# Fitting an antibody to the helices and strand edge of Prp

A binding site that mixes acidic side chains, nonpolar patches and exposed backbone poses a chemical problem. A partner gains by covering the nonpolar surface, but it must also compensate the polar groups from which it strips water. The ribosomal processing cysteine protease Prp, from Eubacteriales, presented such a site to an antibody Fv.

Target sequence: MTTARFFTTGSRIDAVEVTGHAGYAEEGEDIVCAAVSANLDLTSCLLADVLGLDIKTEVDDEQARIRIELPKKLDEADEMQAQNALDALMLYFVNLKARYQDFIEVMEV

Starting antibody: VH: QVQLVQSGAEVKKPGASVKVSCKASGYTFTSLPMHWVRQAPGQGLEWMGYIIFKDSETKYNEKFKGKATMTSDTSASTAYMELSSLRSDDTAVYYCARENIWVTAMFYWGQGTTVTVSS VL: DIVMTQSPSTLSASVGDRVTITCKASQSIGHKVAWYQQKPGKAPKLLISDRSLKRSGVPSRFSGSGSGTEFTLTISSLQPDDFATYFCQQHFTYPYTFGQGTKLEIK

Modelled complex:
Amino acid sequence: MTTARFFTTGSRIDAVEVTGHAGYAEEGEDIVCAAVSANLDLTSCLLADVLGLDIKTEVDDEQARIRIELPKKLDEADEMQAQNALDALMLYFVNLKARYQDFIEVMEV
Amino acid sequence: QVQLVQSGAEVKKPGASVKVSCKASGYTFTSLPMHWVRQAPGQGLEWMGYIIFKDSETKYNEKFKGKATMTSDTSASTAYMELSSLRSDDTAVYYCARENIWVTAMFYWGQGTTVTVSS
Amino acid sequence: DIVMTQSPSTLSASVGDRVTITCKASQSIGHKVAWYQQKPGKAPKLLISDRSLKRSGVPSRFSGSGSGTEFTLTISSLQPDDFATYFCQQHFTYPYTFGQGTKLEIK
Repeated sequence: MTTARFFTTGSRIDAVEVTGHAGYAEEGEDIVCAAVSANLDLTSCLLADVLGLDIKTEVDDEQARIRIELPKKLDEADEMQAQNALDALMLYFVNLKARYQDFIEVMEV
Repeated sequence: QVQLVQSGAEVKKPGASVKVSCKASGYTFTSLPMHWVRQAPGQGLEWMGYIIFKDSETKYNEKFKGKATMTSDTSASTAYMELSSLRSDDTAVYYCARENIWVTAMFYWGQGTTVTVSS
Repeated sequence: DIVMTQSPSTLSASVGDRVTITCKASQSIGHKVAWYQQKPGKAPKLLISDRSLKRSGVPSRFSGSGSGTEFTLTISSLQPDDFATYFCQQHFTYPYTFGQGTKLEIK
């Protein structure tokens, strides 16, 4: 089961964290994991390379966890674009869950 | 906890062959590659290729085609790499390595198997 | 094959120094650069993948940056445990290729 957690303060998405099973994938989970990984990679590219934001990113062994975290404060233009990127990521995961409901959970924390 | 445990050191004569094993524990992704990487004494790292346990798909670095043969036993969670027609310049440490599900870089490494080819 | 050219080959530094290791790819690899630390007699240890994605447990003083064909690993305040050999690697396309290595030595 892939779980995507969007961490918020009020309406602001501060971070996204995705966990999966370390060392295990069921039939069908490979498709979901590939889609999730590609879109995390795309989002990271947009935030860090295109927008030039100083995001914090981390990957972890024990929970097969990957995390992308925004700086605590951004200027107004950067805040808007960063929120659009994370909103799009969340919507994509919700659409992915609609097709693969047994393989992915999406939640706001 | 993911662990890759490799077979022990080998000393071989030129012309012989050697088979190195790598057993994975805590790692059951049969669709992700097991990579092999070598490091000659005092030198850098060279990617040799991979094997995918699920279908035994292999990809070899052209440099090692004909030298290396990668196989696997999915039920034993073990990959093998055989080196044939050994020469002294095949002396190296050979590593197995695996990806994390989120990244394609080599996240988990075996301890390495030293193969020494000498007369 | 994509050639990864790493510089410098040897770097002498003191505890507390800021050090930078550079890796240049012979063609664009997007952001698919990884950095490994290797101590004598040990397997390489992944520090950073995808240019700046840090492995959990890697100290905050390690960071990766760059774009296109030129990438850097930075250690902001060198510690005794950081004296090792560092390798960059492209994981953009097969065959995967590594830089020649940078030996970070105590001054």

All structures and binding effects described here were computed, and none was tested experimentally. Residues are numbered sequentially along each chain. Each mutant was compared with the parent sequence, the best design at that point, and its changes were carried forward only where stated.

## The rim of the interface

The first mutant combined heavy-chain F29Y with light-chain H31F/R55Y. Heavy-chain F29 had rested on the target loop from A22 to A25, while light-chain H31 hydrogen-bonded to target D41 and light-chain R55 formed a salt bridge with target D61. The prediction was that these changes weakened binding. The mutant could not be placed reliably on the target. Removing polar partners of the aspartates was a plausible cause, but no single change could be blamed.

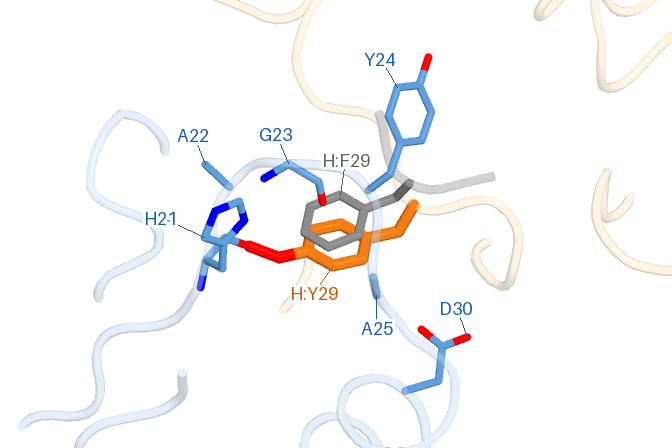
Heavy-chain F29Y, with the old side chain in gray and the new in orange, is shown beside target H21 to A25 and D30 in blue. Dashes in these pictures mark polar contacts in a single prediction; only those that persist from model to model count as bonds in the text.

Heavy-chain V103Q/Y108R replaced a valine that had no steady contact and a tyrosine that lay against target D61. In the calculations, this pair was predicted to weaken binding. Arginine can pair with aspartate in principle, but no dependable model of the complex emerged, so the loss had no structural explanation.

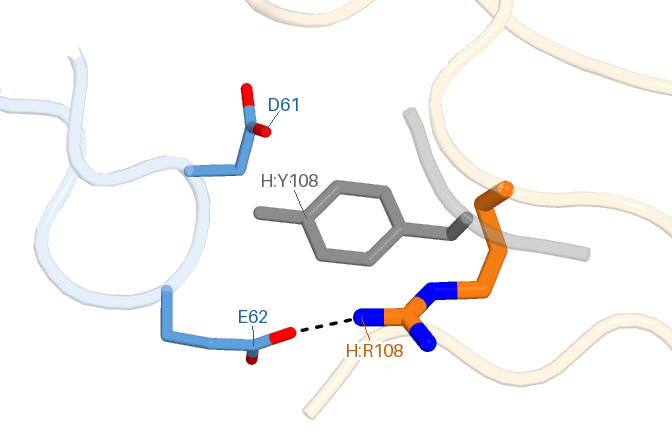
Heavy-chain Y108R is shown with target D61 and E62.

## The target's strand edge and its neighbors

Light-chain L53A shortened a CDR-L2 leucine that had touched target T57, E58, V59 and I66. The result was likely a better binder, and it became the parent sequence. Alanine touched only target T57, and light-chain S52 lost its hydrogen bond to that residue, while light-chain H31 gained one to target D49. The leucine may have crowded the strand despite its broader contact, with the smaller residue letting the light chain settle differently.

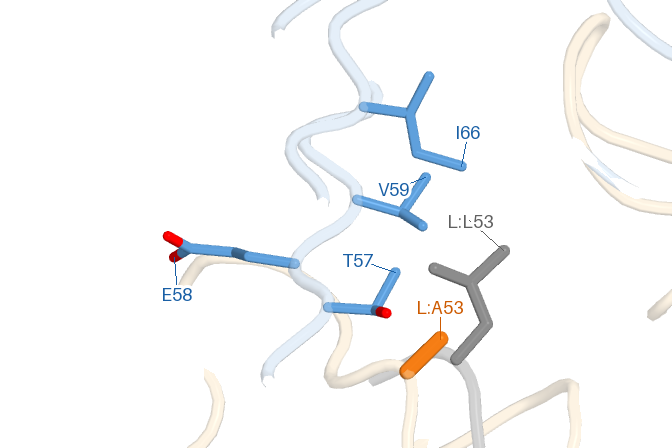
Light-chain L53A is shown with target T57, E58, V59 and I66.

Heavy-chain N100F came with light-chain K54T. The asparagine had only grazed target V59 and D61, and the lysine had made backbone-to-backbone hydrogen bonds with target T57 and V59. What the pair did was boost predicted binding, and both changes were kept. Threonine preserved the backbone bonds, phenylalanine covered target V59, D61 and A64, and heavy-chain I101 and W102 both reached target C33. Better filling of the space beside the strand was a reasonable explanation, although the two changes were not separated.

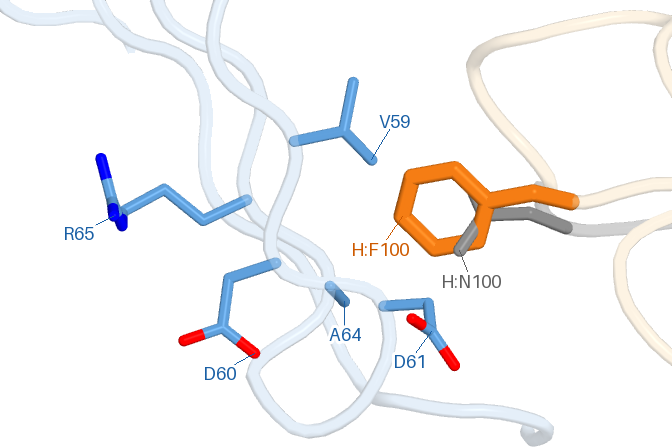
Heavy-chain N100F is shown with target V59, D60, D61, A64 and R65.

The next mutant joined heavy-chain S56G/V103I to light-chain Y96W. Of the old residues, only the valine approached the target, lightly brushing its V59 and I66. This mutant was expected to bind more tightly, and all three changes entered the parent sequence. Isoleucine packed against target I66, and heavy-chain W102 gained contact with target R65. The added methylene may have improved the nonpolar fit. The new glycine and tryptophan made no steady target contact, but could have contributed indirectly.

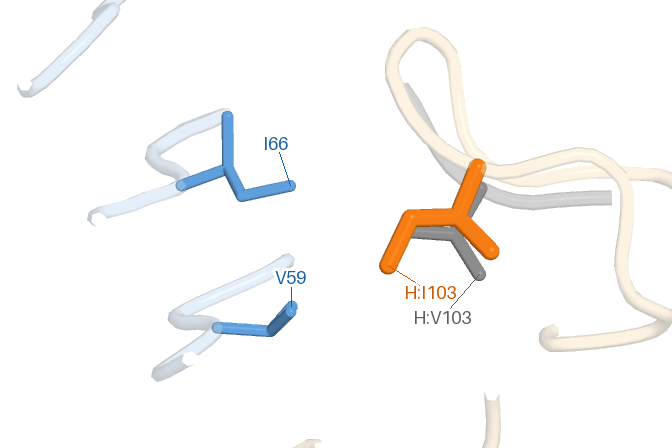
Heavy-chain V103I is shown with target V59 and I66.

## The tip of CDR-H3 against helix and sheet

Heavy-chain I101L altered a residue that packed against target C33 and hydrogen-bonded through its backbone to target S37. Given this change, predicted binding dropped sharply. Leucine still touched target C33, but the bond to S37 passed to heavy-chain W102, which lost its contact with target T2 and its hydrogen bond to the backbone of target A64. Because leucine and isoleucine are isomers, shape probably mattered here: moving a branch appeared to disturb the seating of the neighboring tryptophan.

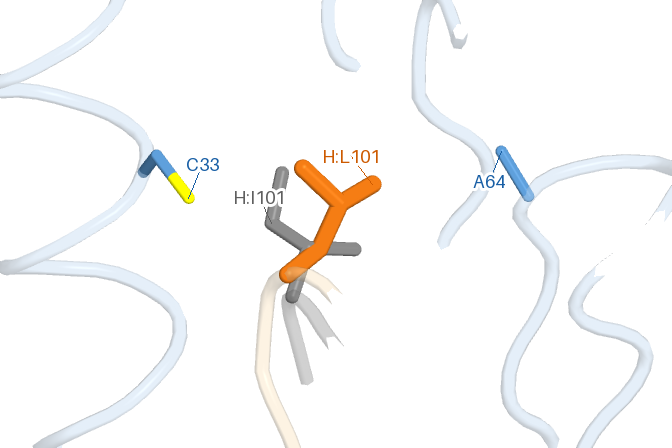
Heavy-chain I101L is shown with target C33 and A64.

Heavy-chain T30Y/W102Y replaced that tryptophan, along with a threonine that skimmed target D30. The indole had sat among target T2, V18, G20, C33, V36, S37, L40, R65 and I66, and bonded to the backbone of A64. The best estimate was that binding stayed about the same, so the parent sequence was retained. Heavy-chain Y102 kept contact with target V18, V36, S37, L40 and I66, while heavy-chain Y30 found no steady partner. A smaller aromatic ring apparently could serve, although new contacts from heavy-chain T28 and F29 to target G23 may have offset a loss.

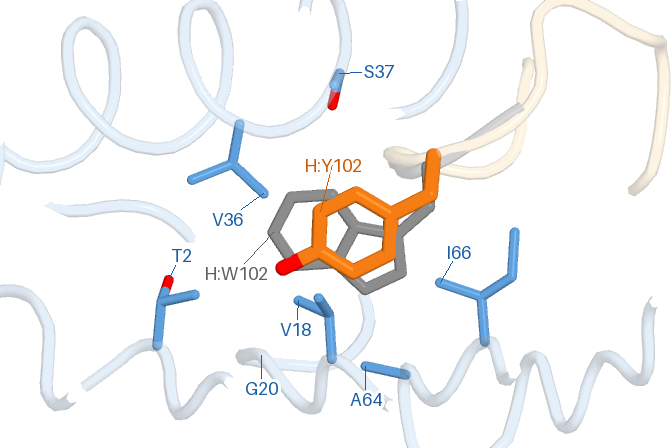
Heavy-chain W102Y is shown with target T2, V18, G20, V36, S37, A64 and I66.

Heavy-chain W102L, made alone, put an aliphatic side chain in place of the indole in the same pocket. It was predicted to weaken binding greatly, and the modeled complex was too uncertain to assign contacts. Taken with the tyrosine mutant, this suggested that the pocket needed a broad, flat ring and that hydrophobicity alone was insufficient.

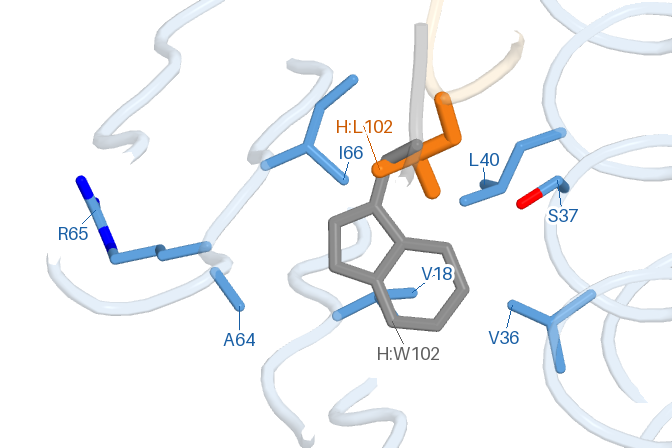
Heavy-chain W102L is shown with target V18, V36, S37, L40, A64, R65 and I66.

Heavy-chain G26L/T28L/I101W involved two loops. The glycine had grazed target G23, the threonine had hydrogen-bonded to the backbone of target G23, Y24 and A25, and the isoleucine had rested on target C33. The mutant was likely a far poorer binder than the parent sequence. Heavy-chain L26 made no steady contact, and L28, lacking a hydroxyl, lost the threonine's bonds. Heavy-chain W101 reached target G20, H21 and C33, but the adjacent W102 lost its packing with target T2 and C33 and its bond to A64. Lost hydrogen bonds, crowding at the pocket or both could have been responsible.

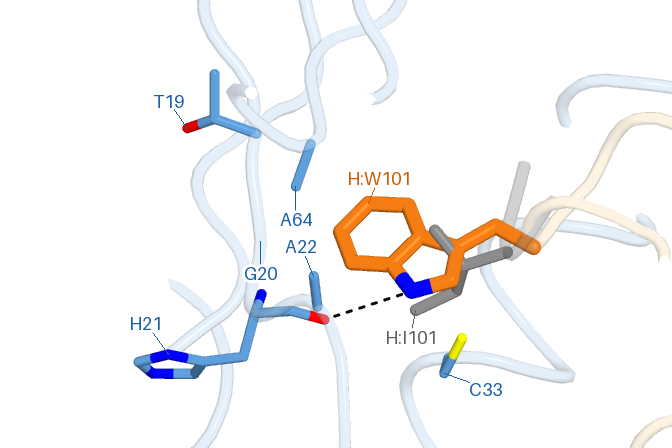
Heavy-chain I101W is shown with target T19 to A22, C33 and A64.

Heavy-chain I101V trimmed the same isoleucine beside target C33, while light-chain T54Q replaced a threonine that paired with the backbone of target T57 and V59. As for binding, this mutant was modeled to hold the target much more loosely. Valine retained the contacts with target C33 and S37. Glutamine retained the backbone pairing but lost a side-chain hydrogen bond that threonine made to the backbone of target T57. That loss or a looser fit of valine may have mattered, though such modest differences did not fully explain so large an effect.

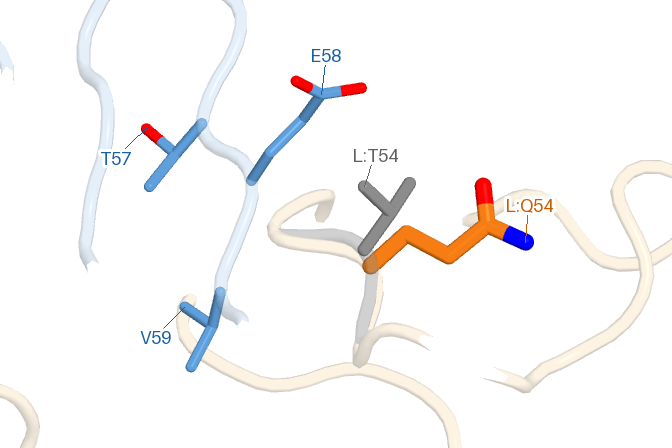
Light-chain T54Q is shown with target T57, E58 and V59.

## CDR-L2 and the flanking aspartates

Heavy-chain F100N with light-chain A53L/T54K restored three starting residues. The phenylalanine had covered target V59, D61 and A64, the alanine had touched T57, and the threonine had bonded to T57 and V59. With these reversions, computed binding fell steeply. Asparagine scarcely reached the strand, leucine again spread across it, and lysine kept only the backbone pairing. Heavy-chain I103 also lost contact with target I66. The result supported the earlier changes as a group without ranking them.

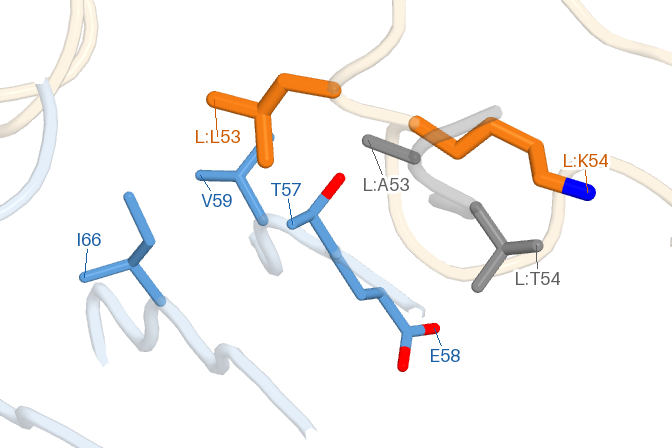
Light-chain A53L/T54K is shown with target T57, E58, V59 and I66.

Light-chain K32Y/R55N replaced the residues that formed salt bridges with target D41 and D61, respectively. The expectation from the model was much weaker binding. Both neutral replacements made only glancing contact, and light-chain H31 lost its packing against target S44 and C45. A salt bridge gained between light-chain R51 and target D49 evidently did not compensate. Positive charge was probably valuable at one or both changed positions.

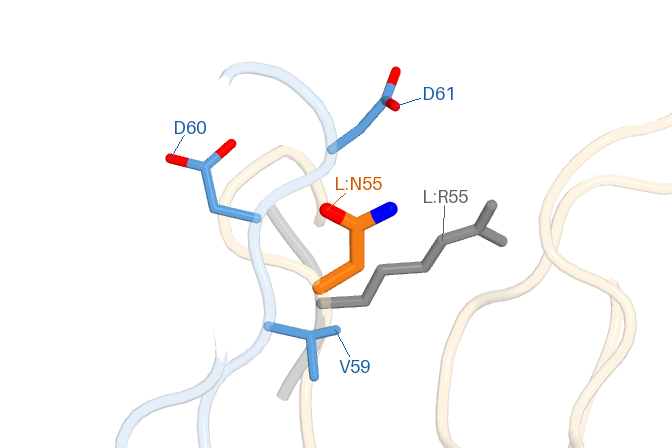
Light-chain R55N is shown with target V59, D60 and D61.

Heavy-chain S31N/F100W was combined with light-chain T54G. The serine had lightly touched target D30, the phenylalanine had lain over target V59, D61 and A64, and the threonine had paired with the strand edge. The calculations predicted a large loss of binding. Asparagine remained marginal, and tryptophan added contact with target R65, but heavy-chain W102, F107 and Y108 lost packing against target R65, V59 and D61, respectively. The backbone pairing shifted from light-chain position 54 to A53. An oversized ring or a slip allowed by flexible glycine could each have contributed.

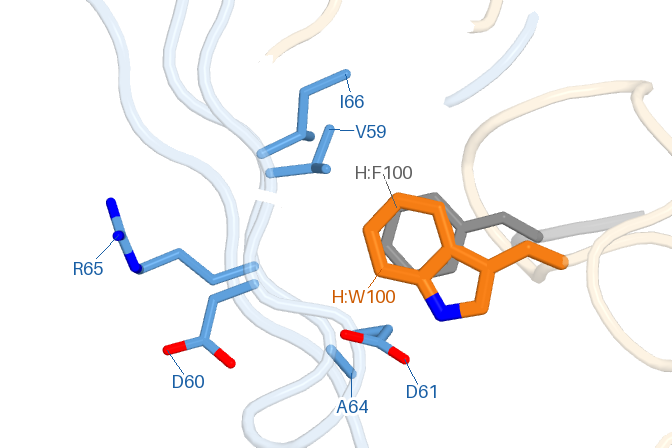
Heavy-chain F100W is shown with target V59 to D61 and A64 to I66.

Light-chain S52T added a methyl group to a serine at the fringe of target I55 and T57. This likely made a poorer binder than the parent sequence. Threonine touched those residues just as lightly, but light-chain T54 lost its side-chain bond to the backbone of target T57. The added branch may have nudged the loop out of position.

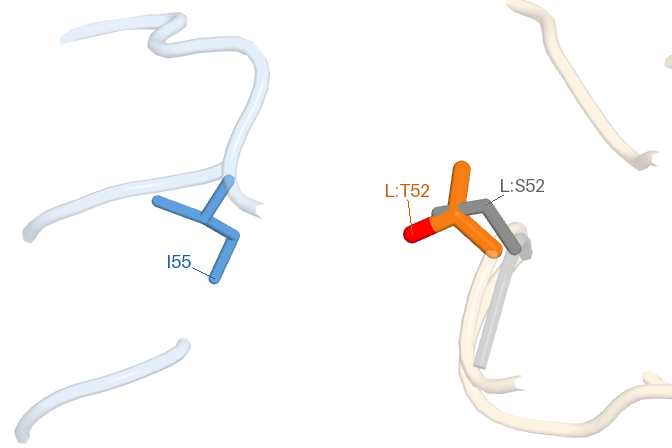
Light-chain S52T is shown with target I55.

Light-chain A53L, now made alone, enlarged the alanine that rested on target T57. Its effect was to reduce predicted binding greatly. Leucine touched target V59 as well as T57, so the contacts themselves revealed no defect. Alanine had nevertheless outperformed leucine in two backgrounds, which suggested that bulk here hindered the loop's approach to the strand.

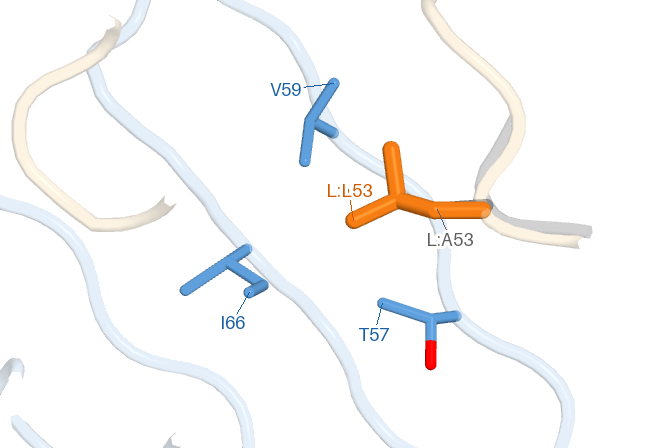
Light-chain A53L is shown with target T57, V59 and I66.

## CDR-H1 beside the target loop

Heavy-chain G26R placed a long, charged side chain where glycine had grazed target G23. The mutant was predicted to bind about as well as the parent sequence, which was retained. Arginine formed no lasting contact and probably faced solvent, where its charge would add little.

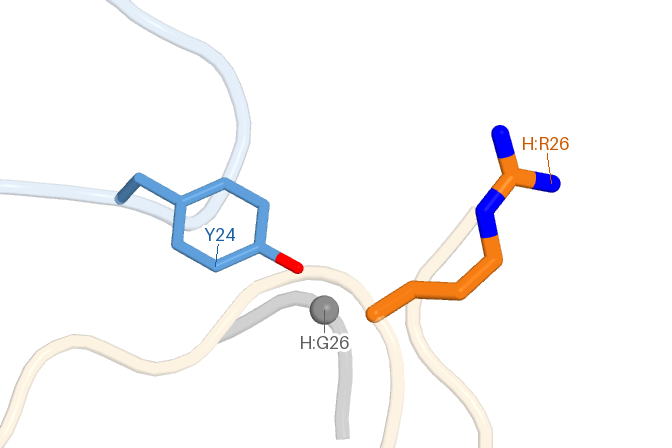
Heavy-chain G26R is shown with target Y24.

## The interface as a whole

The best design carried heavy-chain S56G/N100F/V103I and light-chain L53A/K54T/Y96W. It was predicted to bind far better than the starting antibody, and its interface was modeled with confidence.

Final antibody: VH: QVQLVQSGAEVKKPGASVKVSCKASGYTFTSLPMHWVRQAPGQGLEWMGYIIFKDGETKYNEKFKGKATMTSDTSASTAYMELSSLRSDDTAVYYCAREFIWITAMFYWGQGTTVTVSS VL: DIVMTQSPSTLSASVGDRVTITCKASQSIGHKVAWYQQKPGKAPKLLISDRSATRSGVPSRFSGSGSGTEFTLTISSLQPDDFATYFCQQHFTYPWTFGQGTKLEIK

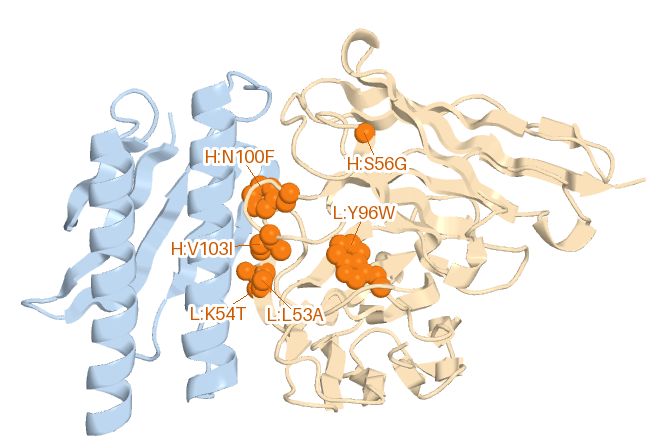
The final complex is shown with the target in pale blue, the antibody in pale orange and the side chains that differ from the start as orange spheres.

The predictions favored a closely fitted nonpolar CDR-H3. Heavy-chain position 102 called for an aromatic ring in the pocket around target V18, V36, L40 and I66, with tryptophan retained and tyrosine apparently tolerated. Beside it, the preferred heavy-chain residues were I101 against target C33, F100 over target V59 and A64, and I103 against target I66, although the last two were tested only alongside other changes.

On the light chain, the predictions favored small residues at S52 and A53, with T54 bonding to the target strand through both backbone and hydroxyl. They also supported keeping the polar rim, again on evidence from combined changes: light-chain K32 and R55 opposite target D41 and D61, light-chain H31 near target D49, and heavy-chain T28 against the backbone of target G23 to A25.

The clearest changes to avoid were leucine at heavy-chain 101 or 102, leucine at light-chain 53 and threonine at light-chain 52. Combinations that removed the salt bridges, replaced light-chain T54 or put tryptophan at heavy-chain 100 or 101 also fared poorly. At this site, predicted binding seemed to depend less on how much of the target a side chain touched than on whether it left its neighbors well seated.